# Tuning a minibinder for a UPF0149 family protein

The starting design is a helical minibinder of 66 residues, set against a UPF0149 family protein from a Gammaproteobacteria bacterium.

Target sequence: MDLLQIKLNTFISRIDSPFSINEVCGYLTGFAVSNKPVDSYFPALEMFFSDVSKPEKNQPDYKIVTDNIVFIKQSVDNGLPIFPFNDEDDFQFKLMALGEWSKSFILSINFLIQKKLLKNTLDYQEILHDLTEISKVGHNYDINDTDDIDKYYQEISAYVLSAVSHIYSVSKEDSSHNDQ

Starting binder: EKMTKKEFFKAIKNAESDEEVKDAVERFIKSNPGMSLEEKGFITYMAYELYMINSSSFRRRRRRRR

The two are predicted to dock like this:
């Protein structure tokens, strides 16, 4: 976990958010792969803050959030989306975290499609279907009993990263074409 | 009785029916009378969408336990 992500996680915990850092980062990654303007990400996060906790521009917590937004956008643009959990973490924890992340990622993509800020294509439909199945993995007790949990995690995390990169490429093409 | 955003999203995450989502949205909007029509529409859409995603096959078992 990067220092920026640790600061964000501490902020989320301090405000007693009903959402985890995985859910926040998954949602932001959906905006990033959809090539939305970076200044639209902070307003999009308002539902993730508690009632007393939207940081104002003059507060240190504002920079914590905006630094993480920039970090996520840069990571996506470099083709290396980053999860807010460590490779050294327990595989059961990582599977649950990946599930939370994937649910929030789907939520953001569906929102952007519903608002017609992202074109819904057959490629997105197939990817979103697969990601929906992956989002269920962290709640499946049978997986926690398998001898191959590390191999299973490696396969699905690789798929998630590939799917994110694919959506990014399709969205970038649509943005260039729909300049009307 | 004012419903906080934390209480609202906790209620949405724990909702077991469309009616529970509807009740939570109505209570939140009533508790926050300064919301524009656009904000009300946004929070309503996001609540139902979050409920639908969380109501995957893993969560259907909660309804059967009632």
């Amino acid at each position: 976990m990067d220092l920026l992500q640790i600061k964000l996680n501490t902020f989320i915990s301090r405000i007693d958010s009903p959402f985890s850092i995985n859910e926040v980062c998954g949602y932001l990654t959906g905006f990033a792969v959809s090539n939305k303007p970076v200044d639209s990400y902070f307003p999009a996060l308002e539902m993730f803050f508690s009632d007393v906790s939207k940081p104002e521009k003059n507060q240190p917590d504002y920079k914590i959030v905006t630094d993480n937004i920039v970090f996520i956008k840069q990571s996506v643009d470099n083709g290396l989306p980053i999860f807010p959990f460590n490779d050294e973490d327990d595989f059961q924890f990582k599977l649950m975290a990946l599930g939370e992340w994937s649910k929030s990622f789907i939520l953001s993509i569906n929102f952007l499609i519903q608002k017609k800020l992202l074109k819904n294509t057959l490629d997105y439909q197939e990817i979103l279907h697969d990601l929906t199945e992956i989002s269920k993995v962290g709640h499946n007790y049978d997986i926690n009993d398998t001898d191959d949990i590390d191999k299973y995690y490696q396969e699905i995390s690789a798929y998630v990263l590939s799917a994110v990169s694919h959506i990014y490429s399709v969205s970038k093409e649509d943005s260039s074409h729909n300049d009307q | 009785e004012k419903m906080t955003k934390k209480e609202f999203f906790k209620a949405i995450k724990n909702a077991e029916s469309d009616e529970e989502v509807k009740d939570a949205v109505e209570r939140f909007i009533k508790s926050n009378p300064g919301m524009s029509l656009e904000e009300k529409g946004f929070i309503t859409y996001m609540a139902y969408e979050l409920y639908m995603i969380n109501s995957s096959s893993f969560r259907r078992r909660r309804r059967r336990r009632r």

Two binder helices face the target. On helix 1, Phe9 rests against the target's Pro18, Phe19 and Met47, while Lys6 and Lys13 form salt bridges with the target's Asp16 and Glu23. Helix 3 lays Phe42, Tyr45, Met46 and Ile53 across a largely hydrophobic surface that includes the target's Tyr27, Ile106, Leu107 and Phe111.

Every structure and every effect on binding here is computed, not measured. Each mutant carries swaps in the binder and is compared with the incumbent, the best design so far.

## 1. Positions 6, 10, 45 and 57

Problem: What follows from combining Lys6 to Ser, Lys10 to Arg, Tyr45 to Phe and Ser57 to Glu?

Solution: A predicted gain, making this mutant the incumbent. Arg10 takes over from Lys6 the salt bridge to the target's Asp16 and the packing on Pro18, and hydrogen-bonds to that loop's backbone. Ser6 and the binder's Thr4 now hydrogen-bond to the target's Asp51. Phe45 gives up a hydrogen bond but packs on the target's Asn110, Phe111 and Gln114, while Glu57 only grazes Lys136. No single swap can take the credit.

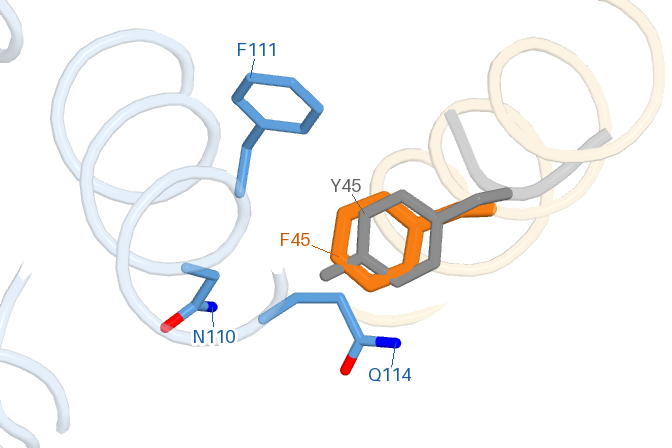
Tyr45 to Phe beside Asn110, Phe111 and Gln114, with the old side chain gray, the new one orange and target residues blue. Each close-up shows one of several predicted models, with close polar atoms joined by dashes; the description keeps to bonds found in a majority of the models.

## 2. Position 61

Problem: Does Arg61 to Lys matter?

Solution: The prediction hardly moves, and the incumbent stays. Neither side chain holds a steady contact with the target, and the charge is unchanged.

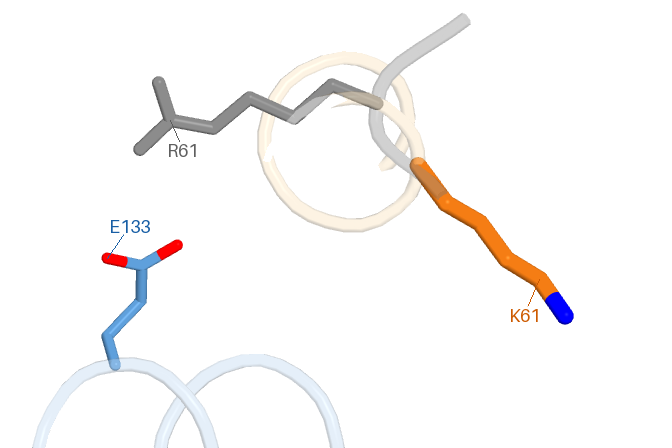
Arg61 to Lys, with the target's Glu133.

## 3. Position 46

Problem: How does Met46 to Lys fare?

Solution: It brings a large predicted loss. Met46 nestles among the target's Tyr27, Met47, Leu107 and Phe111, whereas the mutant cannot be placed with confidence. Burying a charge in this oily patch is probably costly.

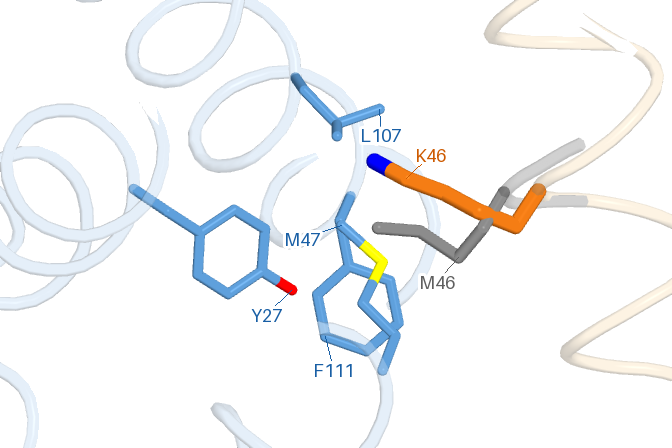
Met46 to Lys, laid onto the incumbent's pose among the target's Tyr27, Met47, Leu107 and Phe111.

## 4. Position 13

Problem: What comes of Lys13 to Trp?

Solution: A predicted loss, with no dependable model of the complex. Lys13 pairs with the target's Glu23 and hydrogen-bonds to the backbone of Pro18. A bulky, neutral ring cannot make that salt bridge and may fit poorly.

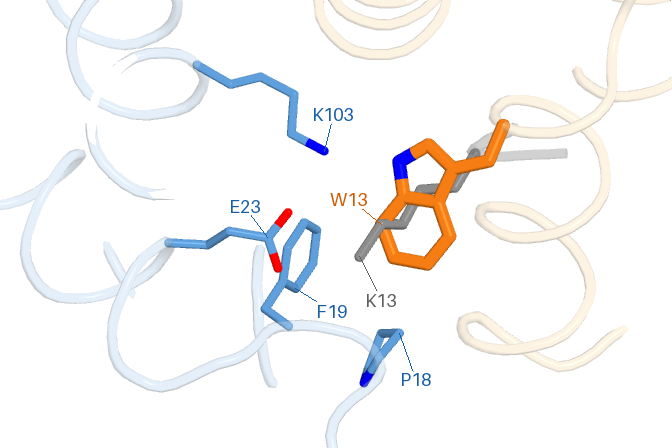
Lys13 to Trp near the target's Pro18, Phe19, Glu23 and Lys103.

## 5. Position 10

Problem: How does Arg10 to Tyr compare?

Solution: The result is a predicted loss. Tyrosine still packs on the target's Pro18 and bonds to the backbone of Ser17, but the links to Asp16 disappear. The binder's Thr4 and Ser6 also release the target's Asp51, suggesting that arginine helps seat this end of the helix.

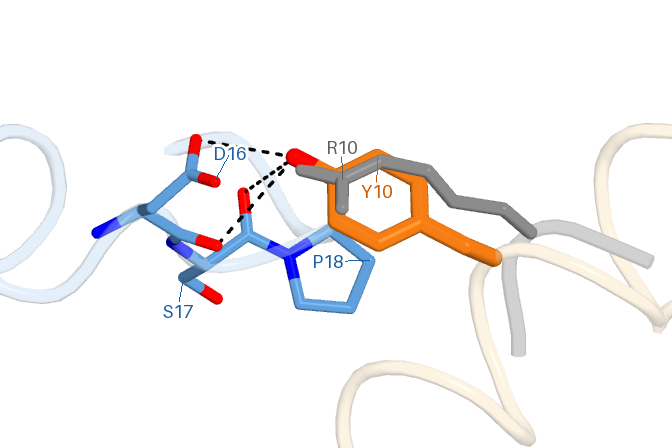
Arg10 to Tyr beside the target's Asp16, Ser17 and Pro18.

## 6. Positions 6, 10, 50 and 57

Problem: What about Ser6 to Lys, Arg10 to Lys, Leu50 to Asn and Glu57 to Ser together?

Solution: Together they give a predicted loss. Lys6 regains the target's Asp16, but Lys10 finds no steady partner, and Thr4 and position 6 let go of the target's Asp51. Asn50 trades packing on the target's Phe19 for a hydrogen bond to Lys103, and the binder's Met46 loses the target's Phe111. Any of these could contribute.

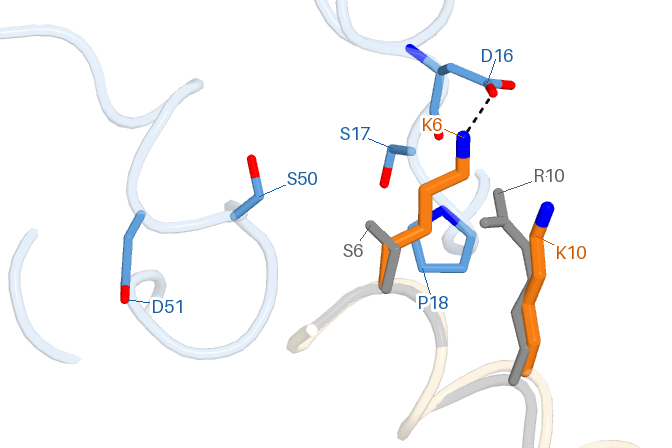
Ser6 to Lys and Arg10 to Lys, with the target's Asp16, Pro18 and Asp51.

## 7. Positions 6, 10, 55 and 61

Problem: Where do Ser6 to Ala, Arg10 to Ser, Ser55 to Asn and Arg61 to Tyr lead?

Solution: To a predicted loss and an uncertain pose. Serine lacks the reach and charge that Arg10 offers the target's Asp16. That is a plausible cause, though the other swaps cloud the picture.

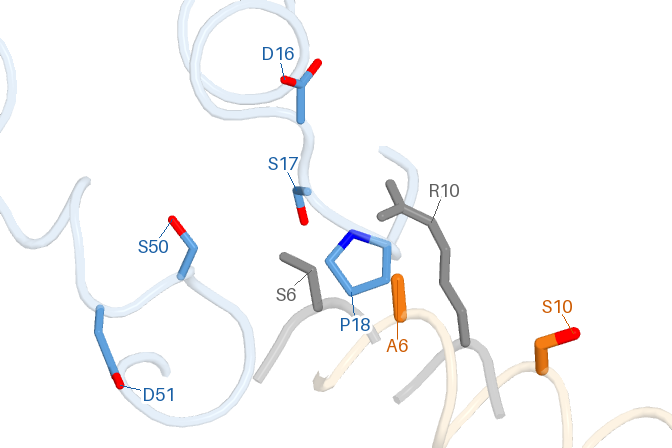
Ser6 to Ala and Arg10 to Ser, with the target's Asp16, Pro18 and Asp51.

## 8. Position 13

Problem: What does Lys13 to Arg do?

Solution: It yields a predicted loss, and the binder's placement becomes unreliable. Arginine keeps the positive charge, so charge alone seems insufficient. Lysine's slimmer tip may fit between the target's Pro18 and Glu23 better than either arginine or tryptophan.

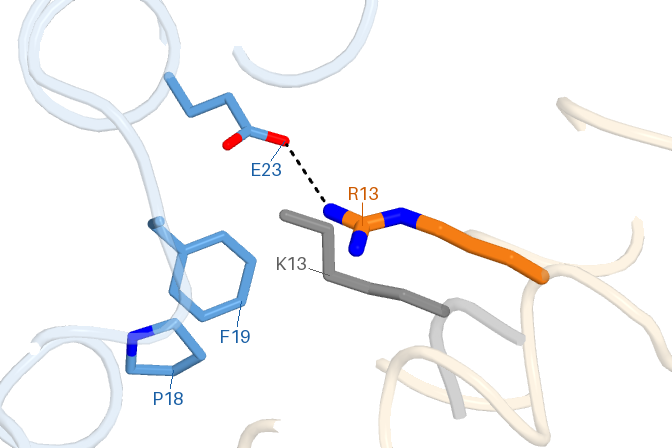
Lys13 to Arg near the target's Pro18, Phe19 and Glu23.

## 9. Positions 10, 45, 50 and 64

Problem: What is the joint effect of Arg10 to Gln, Phe45 to Tyr, Leu50 to Lys and Arg64 to Tyr?

Solution: A large predicted loss, with no trustworthy pose. Gln10 cannot form a salt bridge with the target's Asp16, and Lys50 puts a charge where leucine touched the target's Phe19. Both are suspects, but neither is isolated here.

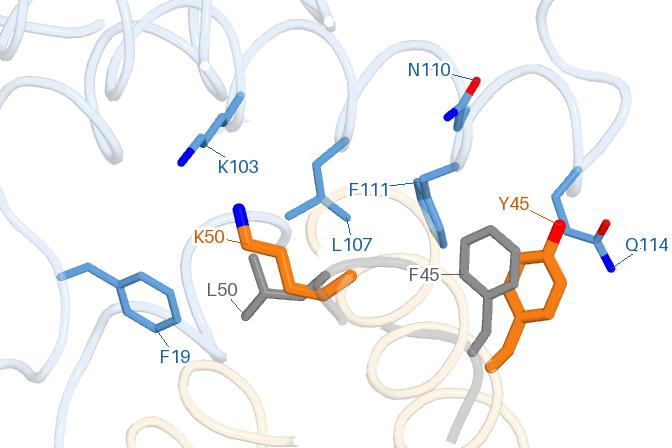
Leu50 to Lys and Phe45 to Tyr, laid onto the incumbent's pose near the target's Phe19, Leu107 and Phe111.

## 10. Position 64

Problem: Does Arg64 to Lys make a difference?

Solution: It comes out about level, so the incumbent remains. Neither residue steadily engages the target. Elsewhere, the binder's Arg61 meets the target's Asn140 while Thr4 and Arg10 lose hydrogen bonds, with little net effect.

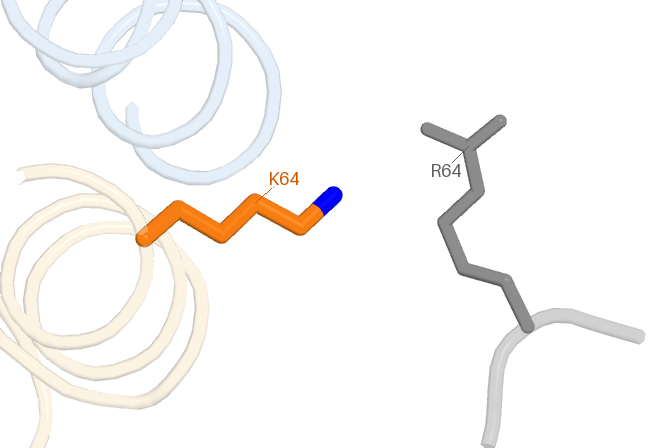
Arg64 to Lys, with the old binder laid onto the new pose and no target residue near enough to draw.

## 11. Position 4

Problem: What happens with Thr4 to Val?

Solution: There is no clear predicted change, and the swap is not kept. Threonine, in the loop before helix 1, hydrogen-bonds to the target's Asp51, which valine merely brushes. That bond appears dispensable.

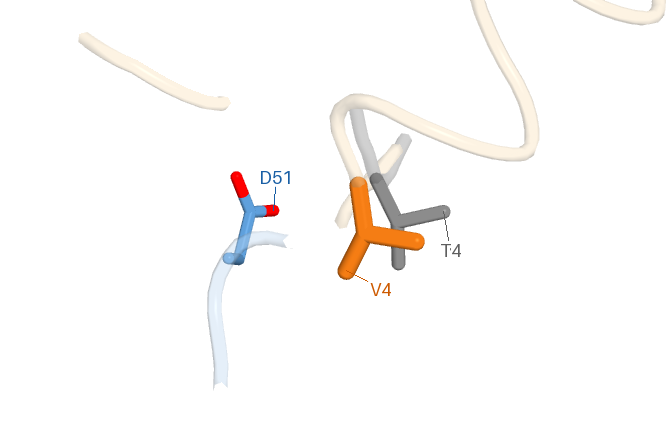
Thr4 to Val beside the target's Asp51.

## 12. Position 6

Problem: How does Ser6 to Gly turn out?

Solution: As a predicted gain, and it becomes the incumbent. Serine's hydrogen bond to the target's Asp51 gives way to faint contact with the target's Pro18 and Ser50, and the binder's Thr4 stops packing on Asp51. These contacts do not explain the gain, though dropping the side chain might let the helix settle more comfortably.

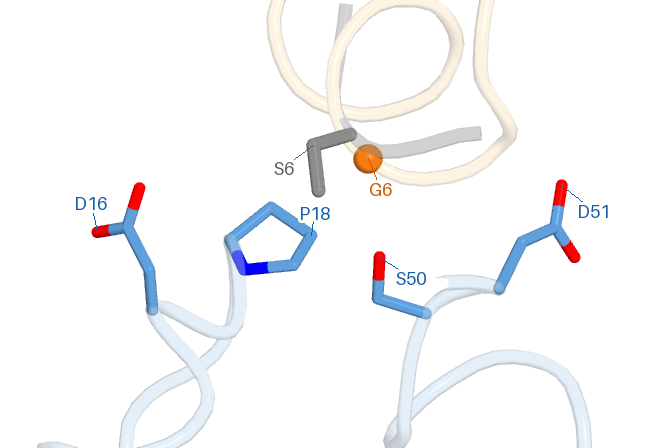
Ser6 to Gly among the target's Asp16, Pro18, Ser50 and Asp51.

## 13. Position 56

Problem: What effect has Ser56 to Asp?

Solution: The prediction is essentially unchanged, as is the incumbent. Serine had no steady partner, and aspartate only skims the target's Lys136 despite their opposite charges. A new hydrogen bond from the binder's Lys5 to the backbone of the target's Glu46 brings no evident benefit.

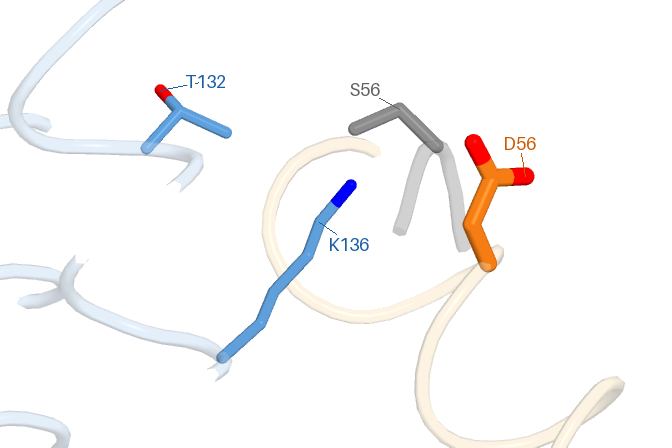
Ser56 to Asp near the target's Thr132 and Lys136.

## 14. Position 5

Problem: How is Lys5 to Tyr received?

Solution: A large predicted loss follows, and the docking is unsure. In the incumbent, Lys5 forms a salt bridge with the target's Glu46 while its backbone bonds to Asp51. Tyrosine lacks both the charge and the flexibility that may suit this spot.

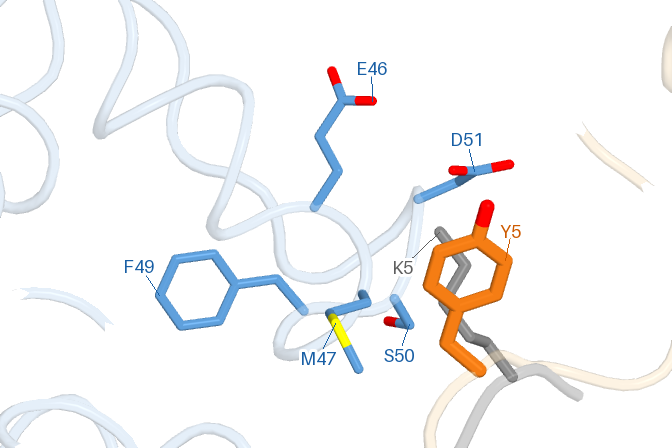
Lys5 to Tyr beside the target's Glu46, Met47, Ser50 and Asp51.

## 15. Position 50

Problem: What results from Leu50 to Met?

Solution: A large predicted gain makes this the new incumbent. Leucine packed on the target's Phe19; methionine keeps that contact and also reaches Leu107. Its longer, unbranched chain probably fills the hydrophobic space better, consistent with the losses in mutants carrying Asn or Lys here. The binder's Arg10 gives up its bond to the backbone of the target's Ser17.

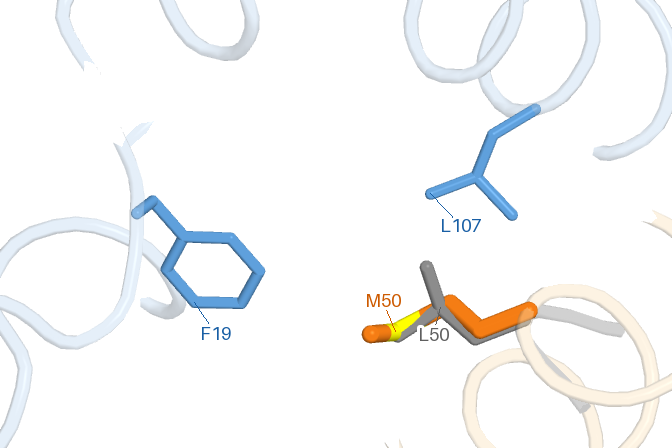
Leu50 to Met with the target's Phe19 and Leu107.

## 16. Position 5

Problem: How does Lys5 to Tyr fare in the Met50 background?

Solution: It is a predicted loss here too. Lys5 now packs on the target's Ser50. Tyrosine keeps that contact and the backbone bond to Asp51, and adds the target's Met47, but the binder shifts and its Thr4 loses Asp51. The ring may fit only by displacing the binder.

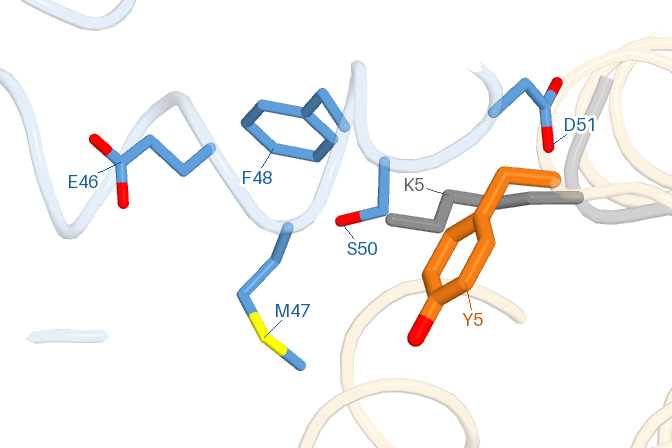
Lys5 to Tyr near the target's Met47, Phe48, Ser50 and Asp51.

## 17. Position 5

Problem: And what of Lys5 to Asn?

Solution: This swap produces a large predicted loss. Asparagine hydrogen-bonds to the backbone of the target's Met47 and Phe49, but the pose moves. The binder's residues 4 to 6 lose their bonds to the target's Asp51, and its Met46 exchanges the target's Met47 for Phe48. As with tyrosine, new contacts seem not to repay the disturbance.

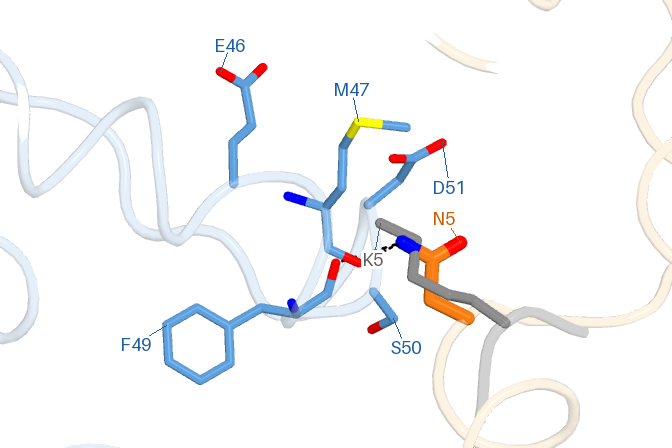
Lys5 to Asn near the target's Met47, Phe49, Ser50 and Asp51.

## What this target wants

The best design is mutant 15, a large predicted gain over the start, with a confidently modelled interface. It carries Lys6 to Gly, Lys10 to Arg, Tyr45 to Phe, Leu50 to Met and Ser57 to Glu.

Final binder: EKMTKGEFFRAIKNAESDEEVKDAVERFIKSNPGMSLEEKGFITFMAYEMYMINSSEFRRRRRRRR

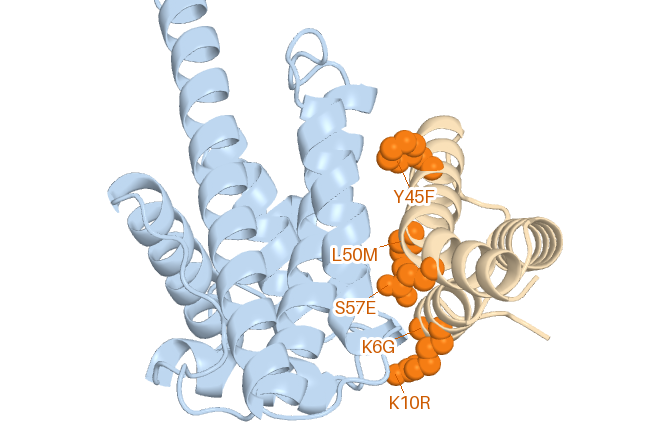
The final complex, with the target pale blue, the binder pale orange and side chains that differ from the start as orange spheres.

The predictions favor a hydrophobic center. The binder's Phe9, Phe42, Phe45, Met46, Met50 and Ile53 cover the target surface around Phe19, Met47, Leu107 and Phe111. Flexible methionine suits positions 46 and 50, while the roles of the others rest mainly on modelled contacts.

Along helix 1, the predictions favor particular basic residues: Arg10 for the target's Asp16, Lys13 for its Glu23, and Lys5 beside its Glu46, Ser50 and Asp51. Glycine does best at position 6. The single swaps at binder positions 4, 56, 61 and 64 matter little.

The models argue against charged or polar side chains in the hydrophobic center, aromatic rings at positions 5, 10 and 13, and even arginine in place of Lys13. Added contacts that come with a shifted pose are also disfavored.